Redesigning an antibody Fv against a stress responsive alpha-beta barrel

The target was the stress responsive alpha-beta barrel from Rhodobacterales.

Target sequence: MILHCVFCNFSDEARAVEQHAVLSELRDFALSIRRCMSAEFGPNRDFEQKTQDYSYGFVLQFKDKDALDEYAKHPTHMALAARLVDLCVGGADSILVYDLEVED

Starting Fv, numbered sequentially along each chain: VH: QVQLVQSGAEVKKPGASVKVSCKASGYNFTYRAIHWVRQAPGQGLEWMGYIYPLLDLEKYAQNFQDRVTMTRDTSISTAYMELSRLRSDDTAVYYCARRDGGSGGKLEEYWGQGTTVTVSS VL: DIVMSQSPSSLSASVGDRVTITCKSSQSVYDSRTGKNLLAWYQQKPGKSPKLLIYWANKLQSGVPDRFSGSGSGTDFTLTISSLQPEDFATYYCQQWYRPWTFGQGTKLEIK

Co-folded model of the target and the binder:
């Protein structure tokens, strides 16, 4: 299984409506992929005070690398990702991605 | 150690194109945007745009949007900037740069050595 | 675009002087969630890549001497060199990344 973990900065409150819209659309699209097992979204609480620059994150669980590739290359995802990056404070410089390989 | 190594100097005629490369090492190339910045002789720094290699996502400065193309080849961890329909005022040093707000409460930033492009008839 | 305006455009000073360079942005670059200003200061010497001195308006990059300091918030920012050294003669740029990157026009610091 692959955990696709994305962290970003959503601190521009003037764009909060647009940020919620893109996150909702991204969640719905991810869950429409047959081999996407889960999608979890939420604010970064940063309990250890180490990641203040990443205010928000999401984790998508894919069956395998092929499922992740199907998601990543899909035109719908590419359009949503472009909108997501544009809505981030710091833009592309505020995006952090981990792809974790985990046991089934 | 993170390094950005750029291709060598180029001399071009007006109307030609130039493609500058920026080879990255010491980090996961796909996870960070590569910015392109130029500097004409005796002038300030001018941001041209970025490419985010993971998504093949580009954003261009407005005054370059119809002439610049930024691409990448993830298999060799290399970003490219191509500028078409060159004019003499495109004579500049072209830099690639990478920035992240890394964990641990500090910012990491790296610049290529620069690529001199001379446009003359 | 966020326009960055530096003052002065050039400055002559002697070794040991206190030097102040100002930068004004056309919009706030303050990130309320992190409490950080997305503003950097660079030093550039002829023939060299820009060198990051200060980020988040007031945080010194590793290896930068403590005679350099940054201050300000929102739209108004200052770089200060408390006692100018011979190696500090260079051009200085401010830069924001709250939106797509923009640089100030630069301040050339010359020996008197």
């Amino acid at each position: 299984m692959i955990l696709h973990c994305v962290f970003c900065n959503f601190s521009d409150e003037a764009r909060a409506v647009e940020q919620h819209a893109v996150l909702s659309e991204l969640r719905d699209f991810a869950l429409s992929i047959r081999r996407c097992m889960s999608a979890e979204f939420g604010p970064n609480r940063d309990f250890e005070q180490k990641t203040q620059d990443y205010s928000y994150g999401f984790v998508l669980q894919f069956k395998d690398k092929d499922a992740l590739d199907e998601y990543a290359k899909h035109p719908t995802h590419m359009a949503l990702a472009a909108r997501l990056v544009d809505l981030c404070v710091g833009g592309a410089d505020s995006i952090l991605v981990y792809d974790l390989e985990v046991e089934d | 150690q993170v390094q950005l190594v750029q291709s060598g100097a180029e001399v071009k005629k007006p109307g030609a194109s130039v493609k500058v490369s920026c080879k990255a090492s010491g980090y996961n190339f796909t996870y960070r945007a590569i910015h392109w910045v130029r500097q004409a002789p005796g002038q300030g720094l001018e941001w041209m745009g970025y490419i985010y290699p993971l998504l093949d996502l580009e954003k261009y400065a407005q005054n370059f949007q119809d002439r610049v193309t930024m691409t990448r080849d993830t298999s060799i961890s290399t970003a490219y900037m191509e500028l078409s329909r060159l004019r003499s005022d495109d004579t500049a040093v072209y830099y690639c740069a990478r920035r992240d707000g890394g964990s641990g409460g500090k910012l990491e930033e790296y610049w290529g050595q620069g690529t001199t492009v001379t446009v003359s008839s | 675009d966020i326009v960055m305006s530096q003052s002065p455009s050039s400055l002559s000073a002697s070794v040991g002087d206190r030097v102040t360079i100002t930068c004004k942005s056309s919009q706030s670059v303050y990130d309320s969630r992190t409490g950080k200003n997305l503003l950097a200061w660079y030093q550039q010497k002829p023939g060299k890549s820009p060198k990051l001195l200060i980020y988040w308006a007031n945080k010194l990059q590793s290896g930068v001497p403590d005679r350099f300091s940054g201050s300000g918030s929102g739209t108004d920012f200052t770089l200060t060199i408390s006692s100018l050294q011979p190696e500090d003669f260079a051009t200085y740029y401010c830069q924001q990344w709250y939106r797509p990157w923009t640089f100030g026009q630069g301040t050339k610091l010359e020996i008197k």

Every structure and change in binding described here was computed rather than measured, and reflects how a structure prediction model judged each variant's interface.

Round 1 tried VL T34S, at a CDR-L1 threonine that rested against target Q52 and D53. The variant ranked about level with the starting design, which remained the incumbent, the best design so far. Serine kept the contact with target D53 but lost Q52, suggesting that the threonine's methyl group contributed little.

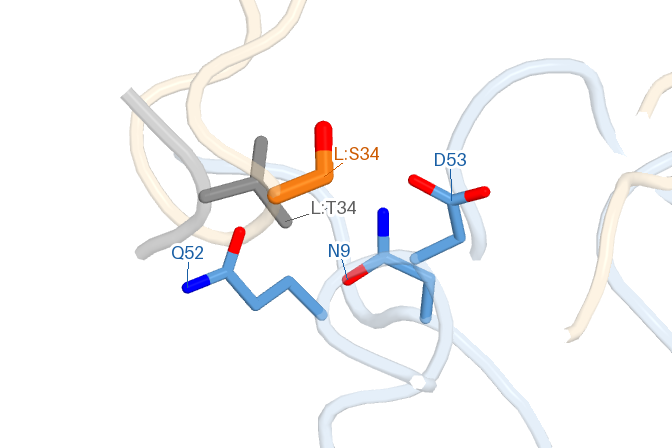
VL T34S beside target N9, Q52 and D53, with the old side chain gray, the new one orange and target residues blue. Dashes in these pictures mark polar contacts in a single prediction; a bond that most other predictions lack is treated as absent in the text.

Round 2 made the substitution VH A33M in CDR-H1, where alanine only grazed target A92 and D93. This was predicted to destabilize the complex greatly and was dropped. No reliable binding arrangement emerged, possibly because methionine needed more room than the site offered. A light contact need not mean spare space.

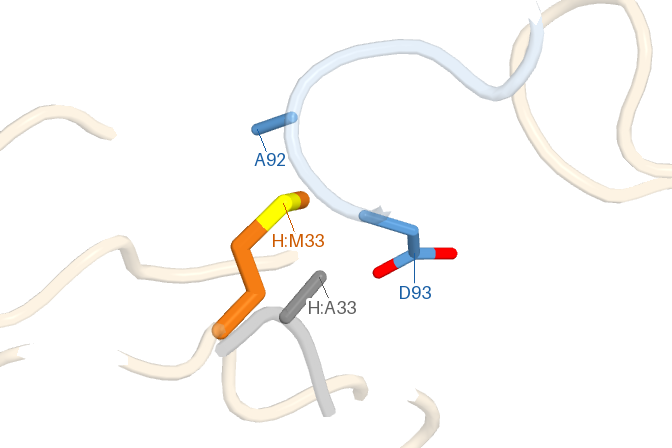
VH A33M with target A92 and D93.

Round 3 paired VH L55R with VL T34M. The CDR-H2 leucine lay against target A81, and the threonine against target Q52 and D53. Predicted stability was essentially unchanged, so the incumbent stayed. Arginine hydrogen-bonded to target H4 and leaned on H77, while methionine met target N9 and V89. New contacts may simply have offset lost ones, including the hydrogen bond from VL D31 to target N9.

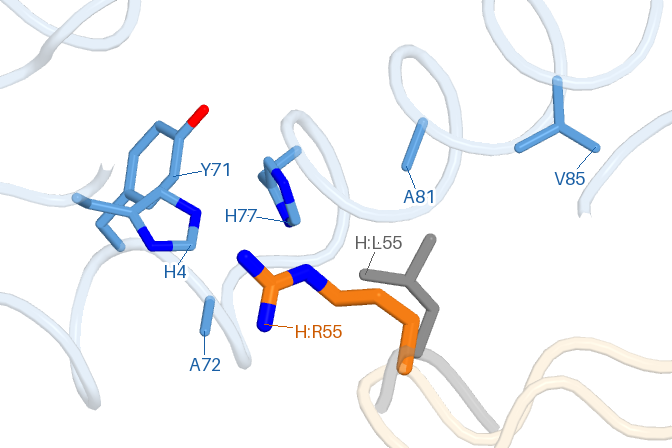
VH L55R among target H4, H77, A81 and neighbouring residues.

In round 4, VL R33L replaced an arginine that hydrogen-bonded to the backbone of target F10 and touched S11 and S55. The ranking hardly moved, and the substitution was not kept. Leucine settled along target Q52 through S55, so added packing apparently compensated for the missing hydrogen bond.

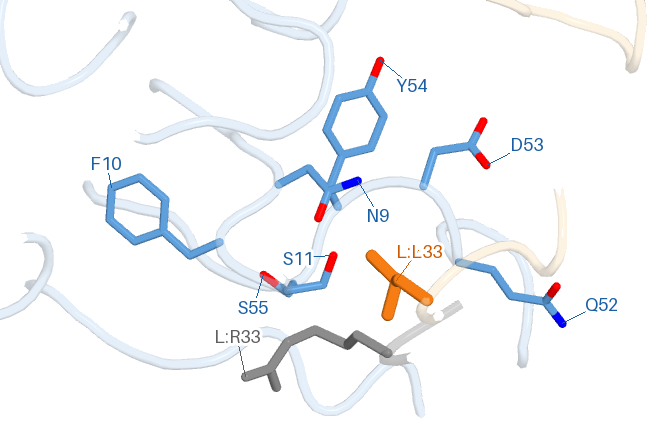
VL R33L with target N9 through S11 and Q52 through S55.

Round 5 combined VH A33R, at the alanine near target A92 and D93, with VL K36N, at a lysine that brushed target Q52 and D53. The pair ranked far lower than the incumbent and was discarded. The model could not place it with confidence. Either substitution could have contributed, but the earlier methionine result suggested that VH position 33 had little room for a long side chain.

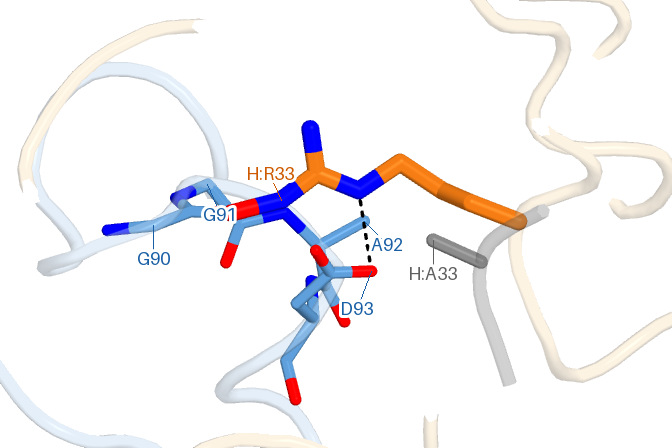
VH A33R beside target G90 through D93.

Round 6 tested VH R99Y in CDR-H3, where arginine lay against target D93. The variant ranked alongside the incumbent without replacing it. Tyrosine made only marginal contact with that aspartate, while VH Y50 gained a hydrogen bond to the backbone of target A92. A positive charge here seemed dispensable despite the nearby acid.

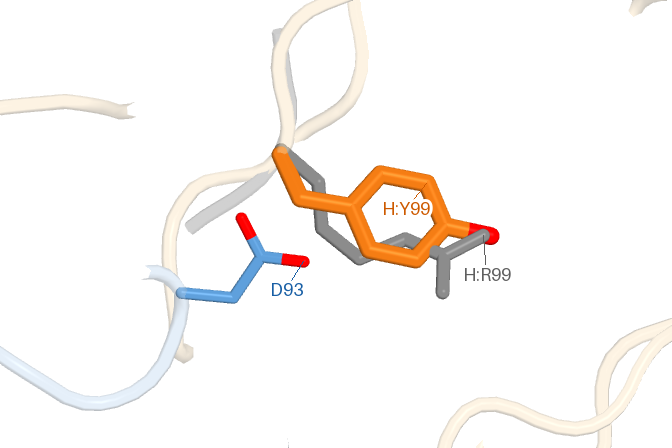
VH R99Y next to target D93.

Round 7 introduced VH Y52F at a CDR-H2 tyrosine in contact with target I95. The substitution was predicted to stabilize the complex, and this variant became the incumbent. Phenylalanine retained target I95 and also reached V97. Removing the hydroxyl probably suited these aliphatic side chains, which offer a polar group no hydrogen-bonding partner.

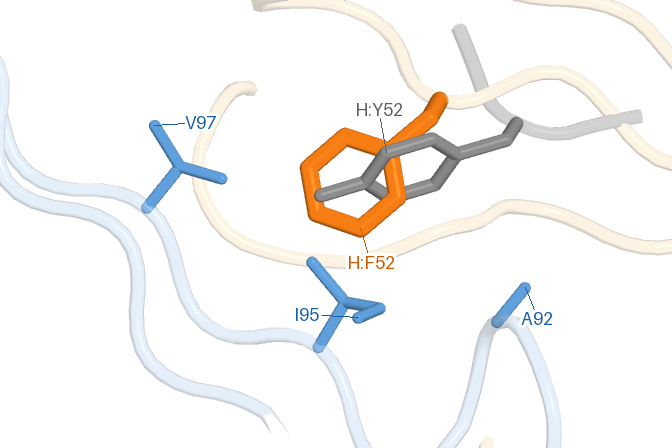
VH Y52F with target A92, I95 and V97.

On that background, round 8 tried VH S103R, at a CDR-H3 serine that skimmed target K50 and D53. It ranked lower and was set aside. Arginine scarcely engaged target D53, and the incumbent's salt bridge between that residue and VL K36 disappeared. The added charge may have disturbed an existing ion pair without supplying its own.

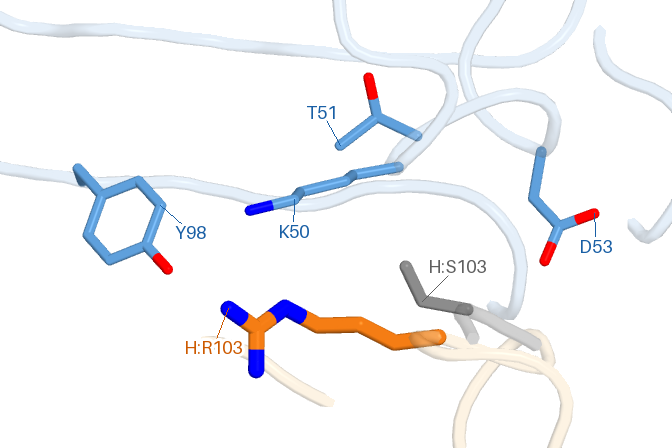
VH S103R near target K50, T51, D53 and Y98.

Round 9 joined VH L55Q to VL D31G. In the incumbent, the leucine lightly touched target H4, A72 and H77, while the aspartate hydrogen-bonded to target N9 and S11 and contacted V89. A large destabilization was predicted, and neither change was kept. There was no dependable structure to inspect. Glycine cannot make the aspartate's side-chain hydrogen bonds, a plausible cause, although its effect was not separated from the glutamine's.

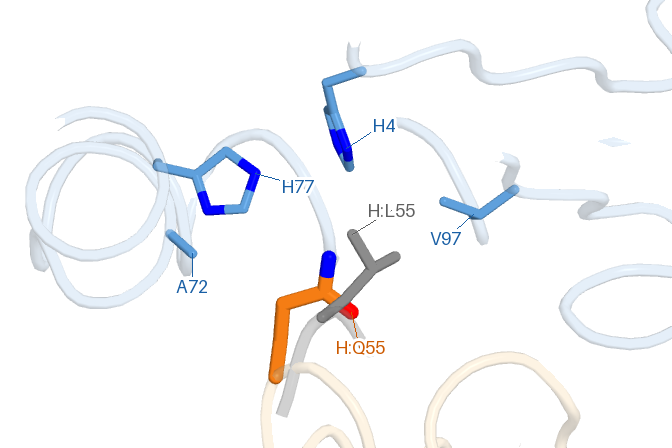
VH L55Q with target H4, A72, H77 and V97.

Round 10 changed the same loosely engaged leucine with VH L55K and added VL W101R, at a CDR-L3 tryptophan that lay against target D93 and hydrogen-bonded to it. The variant ranked far lower, leaving the incumbent in place. Its binding geometry was uncertain. Arginine can pair with aspartate but may have been a poor replacement for a rigid, flat ring; the lysine could also have contributed.

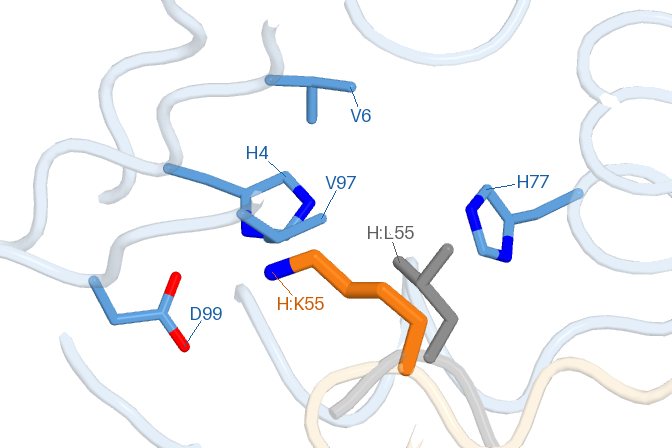
VH L55K, with the variant laid onto the earlier design's pose, near target H4, V6, H77, V97 and D99.

Round 11 brought together VH D100Y and VL R33G. The aspartate had no consistent target partner, whereas the arginine now touched target S11, Q52 and S55 and hydrogen-bonded to the Q52 backbone. Together they were predicted to destabilize the complex severely and were rejected. No trustworthy arrangement was found. Since leucine had been tolerated at VL position 33, removing the side chain altogether may have mattered, or the tyrosine may have distorted CDR-H3.

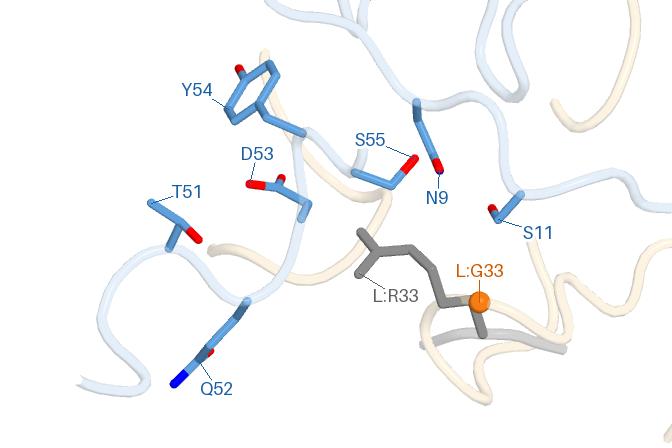
VL R33G with target N9, S11 and T51 through S55.

In round 12, VH K59V replaced a lysine that formed a salt bridge with target D86. The incumbent ranked higher than this variant and was retained. Valine found no lasting contact, and VH F52 lost touch with target V97. A short, neutral side chain probably gave up a useful attraction to the acidic helix residue.

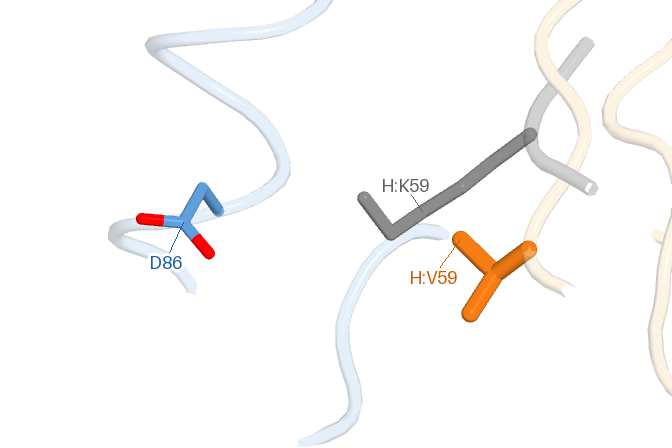
VH K59V beside target D86.

Round 13 tested VH Y50A, at a CDR-H2 tyrosine that sat against target A92. Predicted stability fell sharply, so tyrosine stayed. The model did not settle on a credible complex. Removing the ring likely left a gap that a methyl group could not fill.

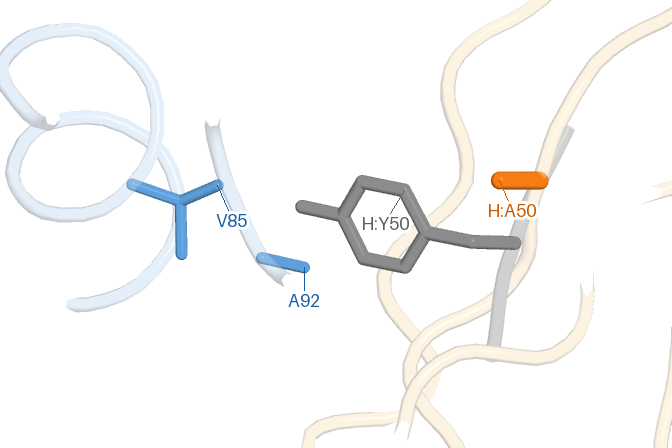
VH Y50A with target V85 and A92.

Round 14 made VH D56N, where aspartate had only a glancing contact with target M78. This variant ranked higher and became the incumbent, carrying VH Y52F with it. Asparagine touched the methionine just as lightly, and a salt bridge between VL R99 and target D12 was lost, so the contacts did not explain the gain. Removing the negative charge may have helped.

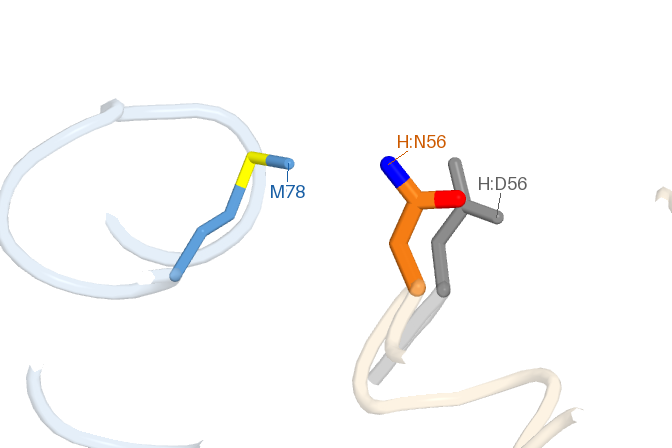
VH D56N next to target M78.

Round 15 applied VH N56E to that asparagine at the edge of target M78. It was predicted to destabilize the complex, and asparagine was kept. Glutamate had no regular target contact, although the salt bridge from VL R99 to target D12 returned. Both acids had now ranked below the neutral amide, supporting the inference that negative charge was unfavorable here.

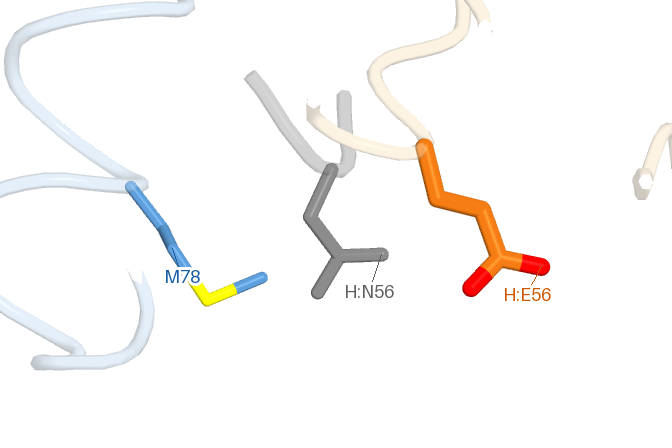
VH N56E next to target M78.

Round 16 combined VH Y31Q and VH L54A. The tyrosine lay against target V97 and Y98, and the leucine against target V97 and D99. The pair ranked far higher, and both were adopted. Glutamine contacted target L96 and hydrogen-bonded to the backbone of V97 through both its main chain and its side chain. Alanine still touched target V97, and VH L55 gained contact with target I95. Less bulky residues may have let CDR-H1 pair with the target strand, though neither substitution was tested alone.

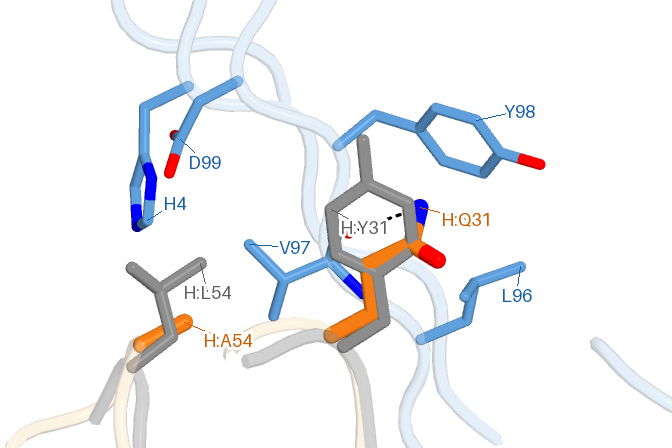
VH Y31Q and VH L54A with target H4 and L96 through D99.

The best design overall carried VH Y31Q, Y52F, L54A and D56N, with VL unchanged. It ranked far higher than the starting Fv, and its interface was predicted with confidence.

Final sequence: VH: QVQLVQSGAEVKKPGASVKVSCKASGYNFTQRAIHWVRQAPGQGLEWMGYIFPALNLEKYAQNFQDRVTMTRDTSISTAYMELSRLRSDDTAVYYCARRDGGSGGKLEEYWGQGTTVTVSS VL: DIVMSQSPSSLSASVGDRVTITCKSSQSVYDSRTGKNLLAWYQQKPGKSPKLLIYWANKLQSGVPDRFSGSGSGTDFTLTISSLQPEDFATYYCQQWYRPWTFGQGTKLEIK

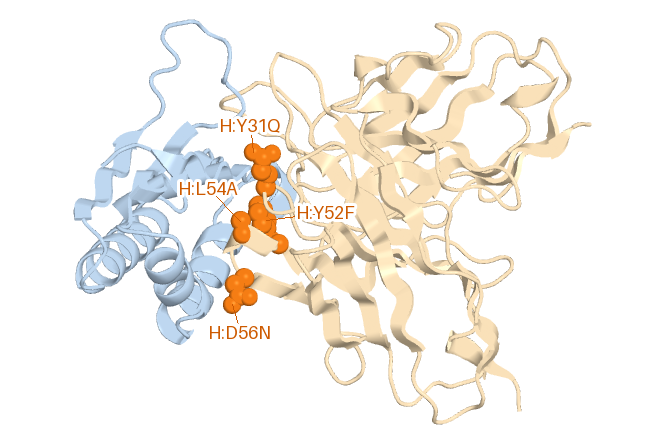
The whole final complex, with the target pale blue, the binder pale orange and side chains that differ from the start as orange spheres.

For this target, the predictions favored a close fit along its I95 to V97 segment: backbone hydrogen bonds from glutamine at VH 31, together with a small alanine at VH 54 and nonpolar packing from VH F52 and L55. Beside the target helix, they favored a neutral amide at VH 56 and a lysine at VH 59 to pair with target D86, while VH L57 covered target A81, A82 and V85. Around target A92 and D93, the preferred design kept a small VH A33, an aromatic VH Y50 and hydrogen-bond donors at VH H35 and VL W101. It also kept VL D31 bonded to target N9 and S11, and VL K36 paired with target D53.

The predictions disfavored long side chains at VH 33, acids at VH 56, arginine at VH 103, and loss of the VH Y50 ring or the VH K59 salt bridge. Glycine at VL 31 or 33 and arginine at VL 101 also looked risky, though each was seen only alongside another substitution.